A helical minibinder against a desulfoferrodoxin iron-binding domain

A tryptophan stands out on one strand of this site, with acidic, basic and other aromatic side chains around it and loops to either side. The target is a desulfoferrodoxin ferrous iron-binding domain-containing protein, and the binder is a 63-residue pair of helices. Every structure and binding verdict here comes from computation, with no experiment behind it.

Target: MQMEKTWICTEDILCGVNEPKDKASPTELEKKHIPVIEAPDRVKKDEPFEVRIEVGKLLAHPNEPGHFIEWIELYCGDTFLGHANFSGGASFPKASFTVKLSHAHGPLKVWDKCNLHGLWETTKEIKVE

Starting binder: DEFRERYVVWRREADAYLRIAYRIDERGGNYSDEELRALRRAHGRFYDVDYNFIRYVRWVLSQ

A model of the two together, with the target as the first chain:
Amino acid sequence: MQMEKTWICTEDILCGVNEPKDKASPTELEKKHIPVIEAPDRVKKDEPFEVRIEVGKLLAHPNEPGHFIEWIELYCGDTFLGHANFSGGASFPKASFTVKLSHAHGPLKVWDKCNLHGLWETTKEIKVE
Amino acid sequence: DEFRERYVVWRREADAYLRIAYRIDERGGNYSDEELRALRRAHGRFYDVDYNFIRYVRWVLSQ
Repeated sequence: MQMEKTWICTEDILCGVNEPKDKASPTELEKKHIPVIEAPDRVKKDEPFEVRIEVGKLLAHPNEPGHFIEWIELYCGDTFLGHANFSGGASFPKASFTVKLSHAHGPLKVWDKCNLHGLWETTKEIKVE
Repeated sequence: DEFRERYVVWRREADAYLRIAYRIDERGGNYSDEELRALRRAHGRFYDVDYNFIRYVRWVLSQ
């Protein structure tokens, strides 16, 4: 039976964005690719705050010219907040963004792209007070 | 249609890039200077196509 070709969509964009199937018990592949978001749960309206993002924090991801995390992107709901692009074998897949929100139209959302294993997502609820 | 046309381009450039990247990865990350240059050229072509297609798909799914 063909197991790896049809159920884990890490190589083809048409399969969409990956996230852990069981958040309490991620696989090794998921641990290597989940972007970890460090940010306050609550922030003051119009007061800058830091969002730190790292891929491979749960389990180290390869970082070589042929296998690496290409980029990360940060959103709040549908609002683009930033993009960090990485060079395989040189850049480390970690970035920090300074953000200021008047209103949160959704959670913080981070995508990352592995050149071999596709798109990955983490979200984090945030309240603007 | 536009989605199909964009996907065909994406698949072509993805296949060209990934063929090189997988070969290097399967050998434990070993590569010659020539292979590295080929990888970087193919990645240069693929990166913009890939990123633009991802943004397009994201937009389509948000409709």

That tryptophan is the target's W111, which the binder's second helix crosses along with W71, E73 and K113, while the first helix runs from D12 toward L116. Substitutions always belong to the binder, and their contact partners to the target. Each design is compared with the parent sequence, the best one so far.

We begin with Y17E/D50E. Y17 hydrogen bonds to N115 and lies against it, while D50 forms a salt bridge with K113 close to the acidic E70. This binder is predicted to engage the target far less tightly than the parent sequence does. No reliable pose emerges, so the lost ring and the longer acid are both suspects.

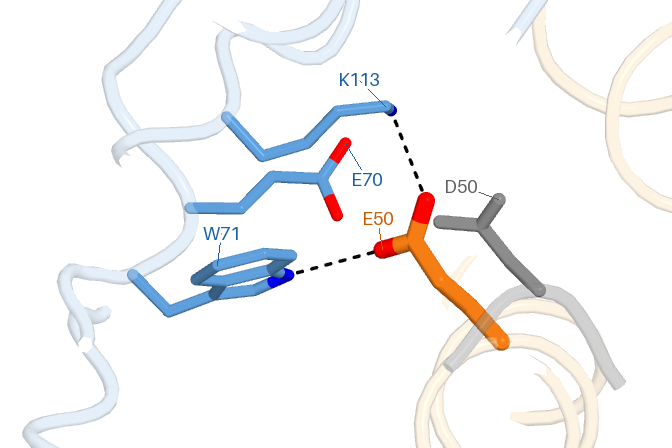
D50E beside target E70, W71 and K113, with the old side chain gray, the new one orange and target residues blue. Each close-up shows one of several predicted models, with close polar atoms joined by dashes; the description keeps to bonds found in a majority of the models.

R55M/V57R changes two second-helix residues that have no steady contact. The calculation places it above the parent sequence, and it is carried forward. M55 settles on W111, R57 lies against C15 and hydrogen bonds to its backbone, and the pose shifts, bringing binder F3 and Y7 onto I8. Methionine suits an indole face and arginine can reach a distant backbone, so either may contribute.

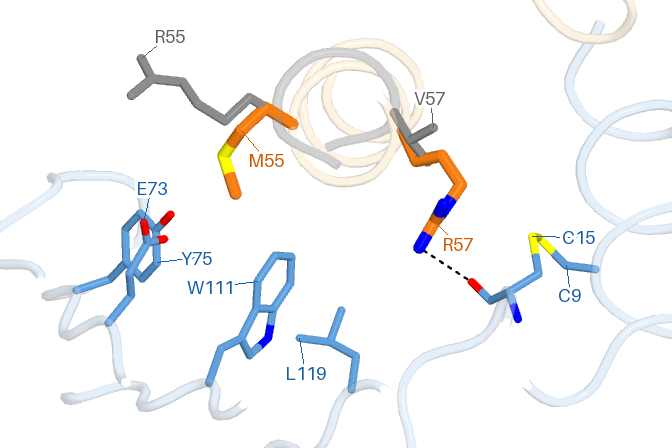
V57R and R55M with target C9, C15, E73, Y75, W111 and L119.

In D1N/Y47H, D1 has no stable partner, whereas Y47 rests on W71 and N85 and hydrogen bonds to N85. The predicted binding is essentially unchanged, and the parent sequence stays. N1 remains free and H47 only grazes E70, W71 and N85, suggesting that the tyrosine's contacts matter less than they appear to.

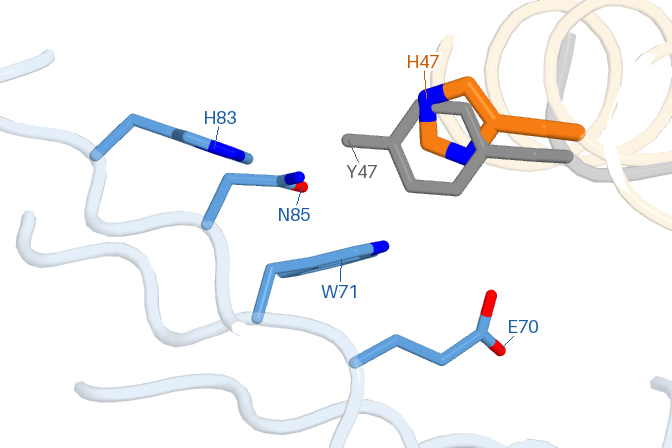
Y47H with target E70, W71, H83 and N85.

Next is D15N/Y22R/L61E. D15 makes no lasting contact, Y22 leans on L116 and hydrogen bonds to its backbone, and L61 brushes Q2. I'd call this a predicted winner, and it becomes the parent sequence. Yet N15 has no partner, R22 just skims L14 and L116, and E61 hardly reaches T6. The contacts do not explain the gain.

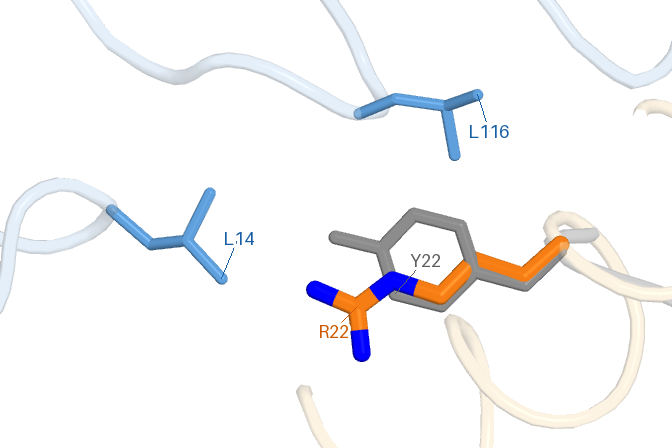
Y22R with target L14 and L116.

N15D/M55R/R57V restores three starting residues. N15 is free, M55 sits on W111, and R57 lies along C9 and C15 with its backbone hydrogen bond. The model makes this a worse binder, and we set it aside. R55 finds a salt bridge to E73 and a hydrogen bond to Y75, but V57 merely brushes K5. Those polar gains apparently cannot replace the lost contacts, consistent with the earlier result at 55 and 57.

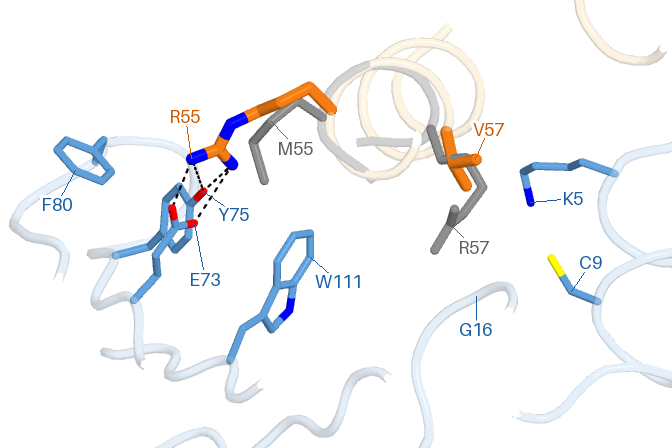
M55R and R57V with target K5, C9, G16, E73, Y75 and W111.

D25Y/D50E replaces D25, which hydrogen bonds to H67 and touches H67 and L116, and D50, the partner of K113. If we introduce these, we see much looser predicted binding. Y25 keeps the packing without the hydrogen bond, and E50 still pairs with K113 near E70. Both designs containing D50E fare badly, hinting that side-chain length matters there, though neither isolates it.

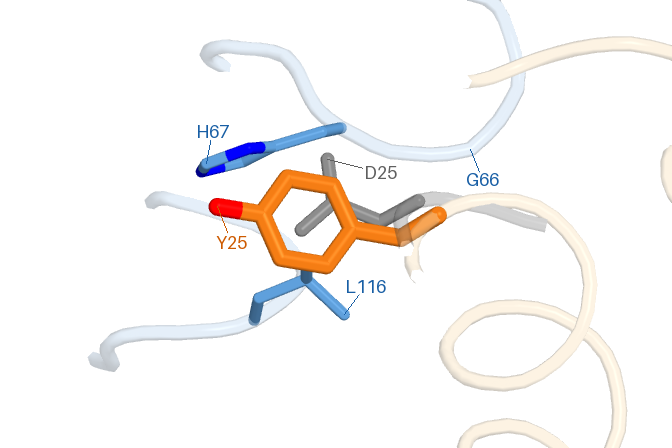
D25Y with target G66, H67 and L116.

In F46W/D50A/F53M, F46 grazes K113 and N115, D50 holds its salt bridge, and F53 rests on C15. The resulting binder is expected to engage the target far less tightly than the parent sequence, and it has no dependable pose. Alanine removes any repulsion from E70 but cannot pair with K113, a plausible cost that is entangled with the two aromatic replacements.

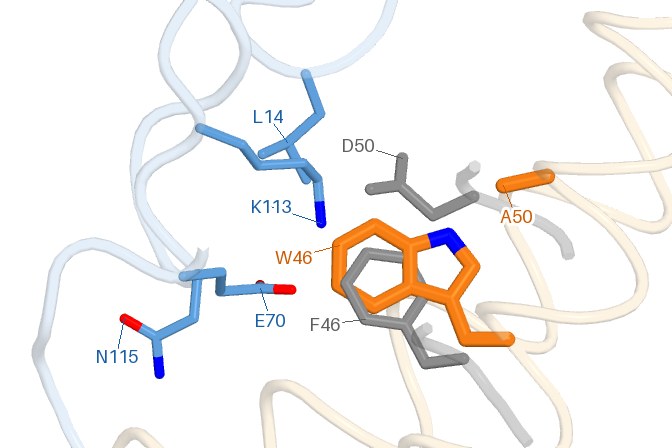
F46W and D50A with target L14, E70, K113 and N115.

Y51W/F53W/Q63N enlarges two rings and shortens the free terminal residue. Y51 lies against W71 and E73 and hydrogen bonds to E73, and F53 covers C15. Modelling puts this design far below the parent sequence. W53 still meets C15, but W51 keeps only its packing on E73, and binder M55 leaves W111. The bulkier indoles may keep the helix from seating on the strands.

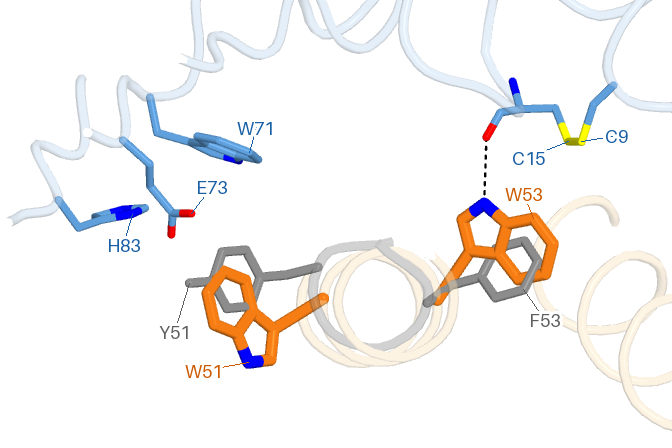
Y51W and F53W with target C9, C15, W71, E73 and H83.

With M55F/V60A, we exchange the methionine on W111 and a valine with no regular partner. The computed verdict is weaker binding than the parent sequence. Neither new residue holds a contact. As with arginine, position 55 loses W111, so hydrophobicity alone seems insufficient and methionine's flexibility may be what lets it fit.

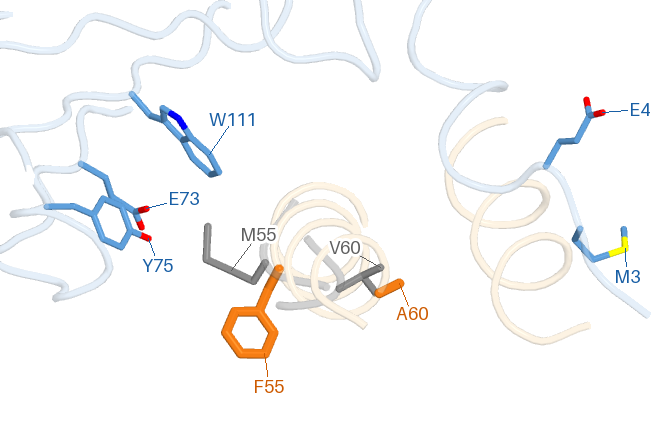
M55F and V60A with target M3, E4, E73, Y75 and W111.

R11L/I54M alters R11, salt-bridged to D12, and I54, nestled among W71, W111 and L119. I'd call it a loser for predicted binding. L11 has no steady partner, M54 only skims L14 and L119, and binder Y7 loses its hydrogen bond to D12. Either the missing charge pair or the loss of isoleucine's compact fit could account for this.

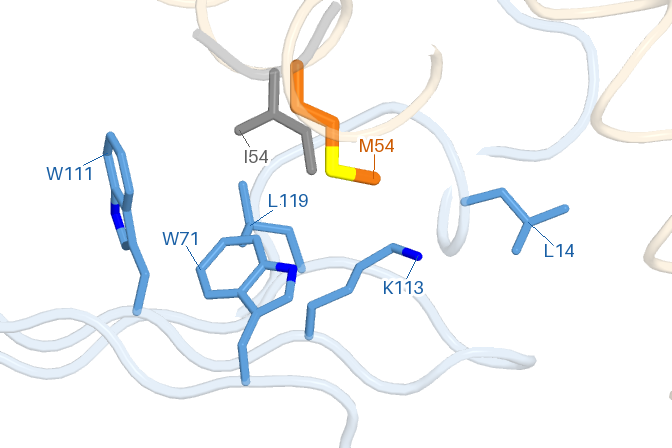
I54M with target L14, W71, W111, K113 and L119.

D25E/Y51F/R57M touches three hydrogen-bonding residues, whose partners are H67, E73 and the C15 backbone respectively. By prediction, it is a much worse binder. E25 retains the aspartate's contacts, while F51 and M57 keep their packing but lose their hydrogen bonds. The polar tips at 51 and 57 may therefore matter, although the longer acid at 25 could also be responsible.

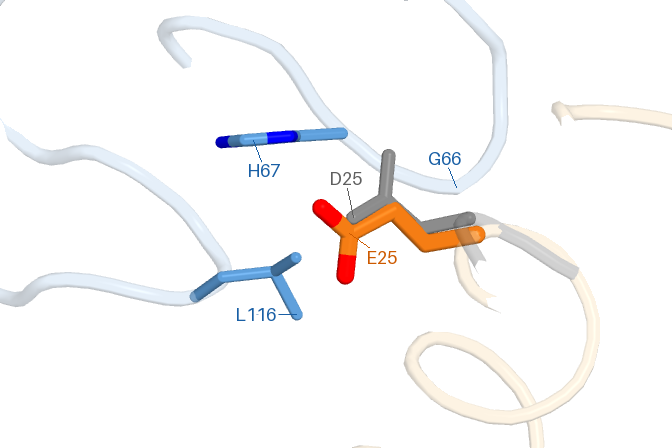
D25E with target G66, H67 and L116.

In I24V/L39V/G44E, only L39 starts with a steady contact, on P65. Introduce these three and the model shows tighter binding, giving us a new parent sequence. V39 stays on P65, V24 meets G66, and E44 has no partner. Binder H43 gains F68, while D25 gives up its hydrogen bond to H67. Smaller side chains may let this loop approach more closely, and replacing glycine may steady the helix.

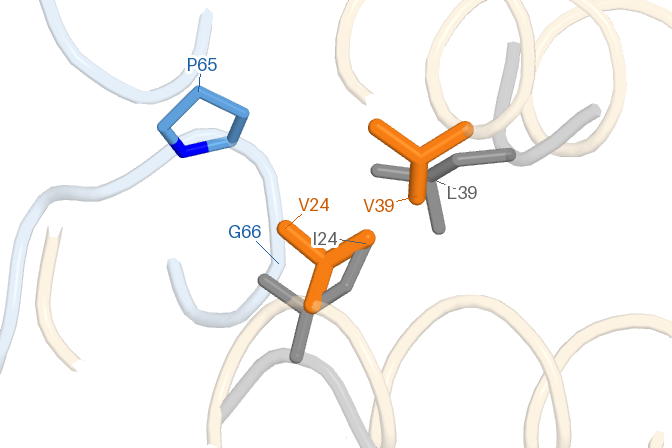
L39V and I24V with target P65 and G66.

Y17F/A21L removes the hydroxyl from the tyrosine bonded to N115 and enlarges an alanine that just reaches G66, N115 and L116. This binder is modelled as holding the target far less tightly than the parent sequence. F17 scarcely meets N115. L21 presses on G66 and L116, while binder V24 and D25 lose G66 and H67. The leucine may wedge the helix away, compounding the lost hydrogen bond.

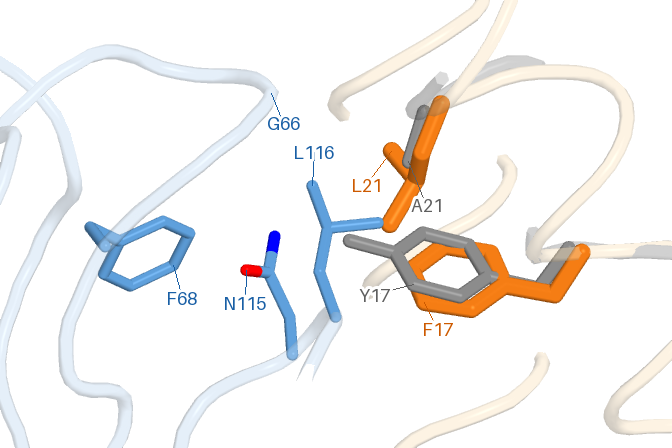
A21L and Y17F with target G66, F68, N115 and L116.

For Y51F/F53M/E61R, Y51 again lies on W71 and bonds to E73, F53 sits on C15, and E61 now hydrogen bonds to T6. The prediction falls below the parent sequence. F51 adds packing on H83 but cannot bond to E73, and M53 and R61 lose their partners. Every replacement of Y51 has dropped that hydrogen bond, though other losses accompany it here too.

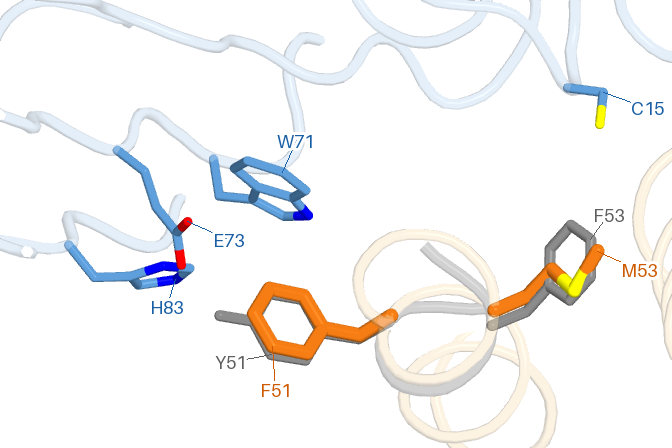
Y51F and F53M with target C15, W71, E73 and H83.

D25R/Y31E/H43L involves D25 on H67 and L116, Y31 on P65, and H43, which touches F68 and hydrogen bonds to E70. Computed binding is greatly weakened, with no trustworthy pose. Reversing a charge, taking a ring off the proline and removing the partner of E70 could each disturb this end of the interface.

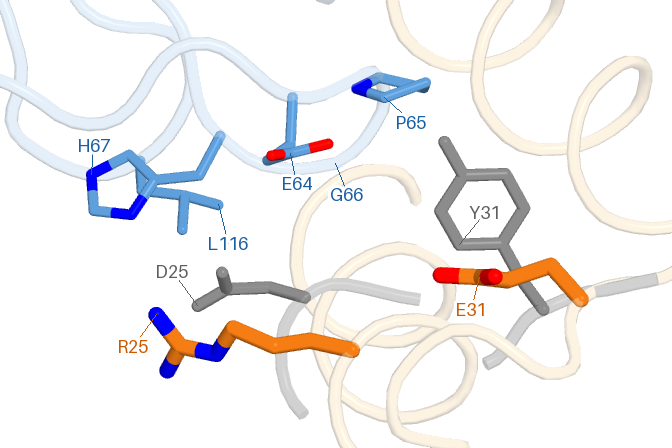
D25R and Y31E, laid onto the earlier design's pose, with target E64, P65, G66, H67 and L116.

In R4E/R27L/R58K, R4 brushes W7 and R27 is free. R58 lies across Y75 and W111, hydrogen bonds to the D78 backbone and sits near the like-charged K109. I'd call this neutral for predicted binding, so the parent sequence stands. E4 and L27 make no steady contact, and K58 keeps both aromatic partners without the hydrogen bond. The long aliphatic stem is probably the useful part.

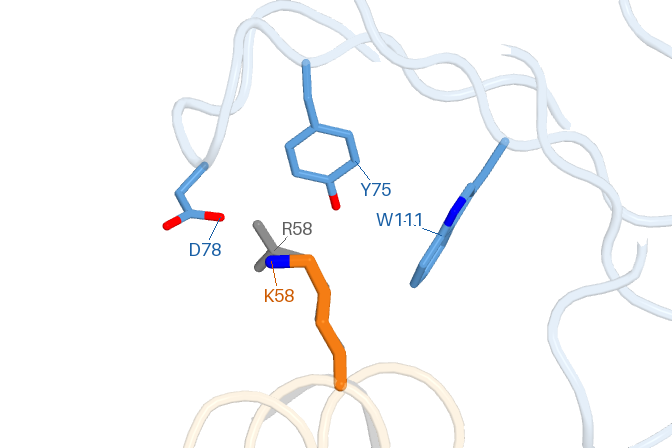
R58K with target Y75, D78 and W111.

R22L/D25F/E61F puts hydrophobic residues where R22 grazes L116, D25 rests on H67 and L116, and E61 bonds to T6. The result is a worse binder in the model. L22 lies on L116, F25 spreads over E64, G66 and H67, and F61 stays against T6 without the hydrogen bond. Binder V24, M55 and R57 lose G66, W111 and C9, so the added bulk may displace better contacts.

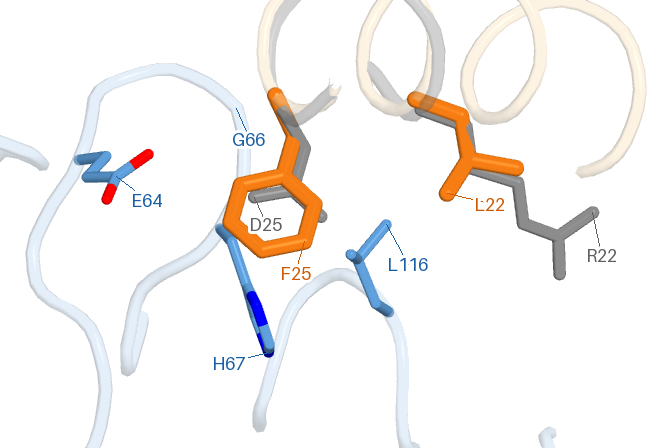
D25F and R22L with target E64, G66, H67 and L116.

The best design overall carries R55M/V57R, D15N/Y22R/L61E and I24V/L39V/G44E. It is predicted to bind far better than the starting binder, with a confidently modelled interface.

Final binder: DEFRERYVVWRREANAYLRIARRVDERGGNYSDEELRAVRRAHERFYDVDYNFIMYRRWVESQ

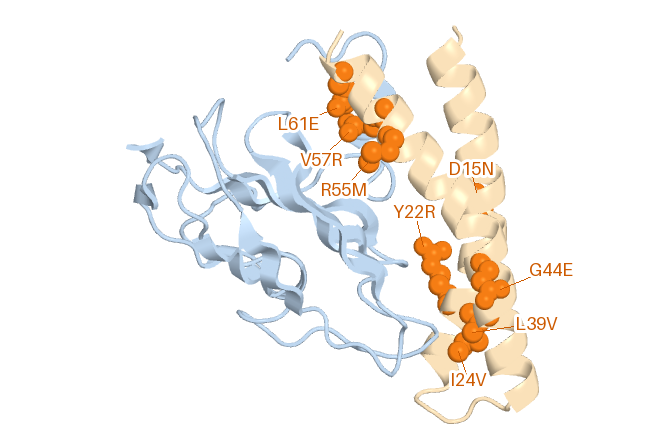
The whole final complex, with the target pale blue, the binder pale orange and side chains that differ from the start as orange spheres.

Because the substitutions came in groups, what the predictions favor at any one position remains an inference. On the target's strands, they favor a flexible methionine at binder 55 and a compact isoleucine at 54 against W111, with arginine or lysine at 58 across Y75 and W111. They also favor a short acid at 50 for K113 and a tyrosine at 51 that can bond to E73, while 47 appears to tolerate histidine.

Around the target's D12 and C15, the preferred binder residues are arginine at 11 and 57 and phenylalanine at 53, with glutamate at 61 for T6. At the other end, the predictions favor tyrosine at 17 for N115, histidine at 43 for E70, and Y31 and V39 on P65, with small residues at 21 and 24 and aspartate at 25 facing G66, H67 and L116. They argue against crowding that loop, enlarging the rings at 51 and 53, changing D50, or trading the polar groups at 17, 51 and 57 for packing alone.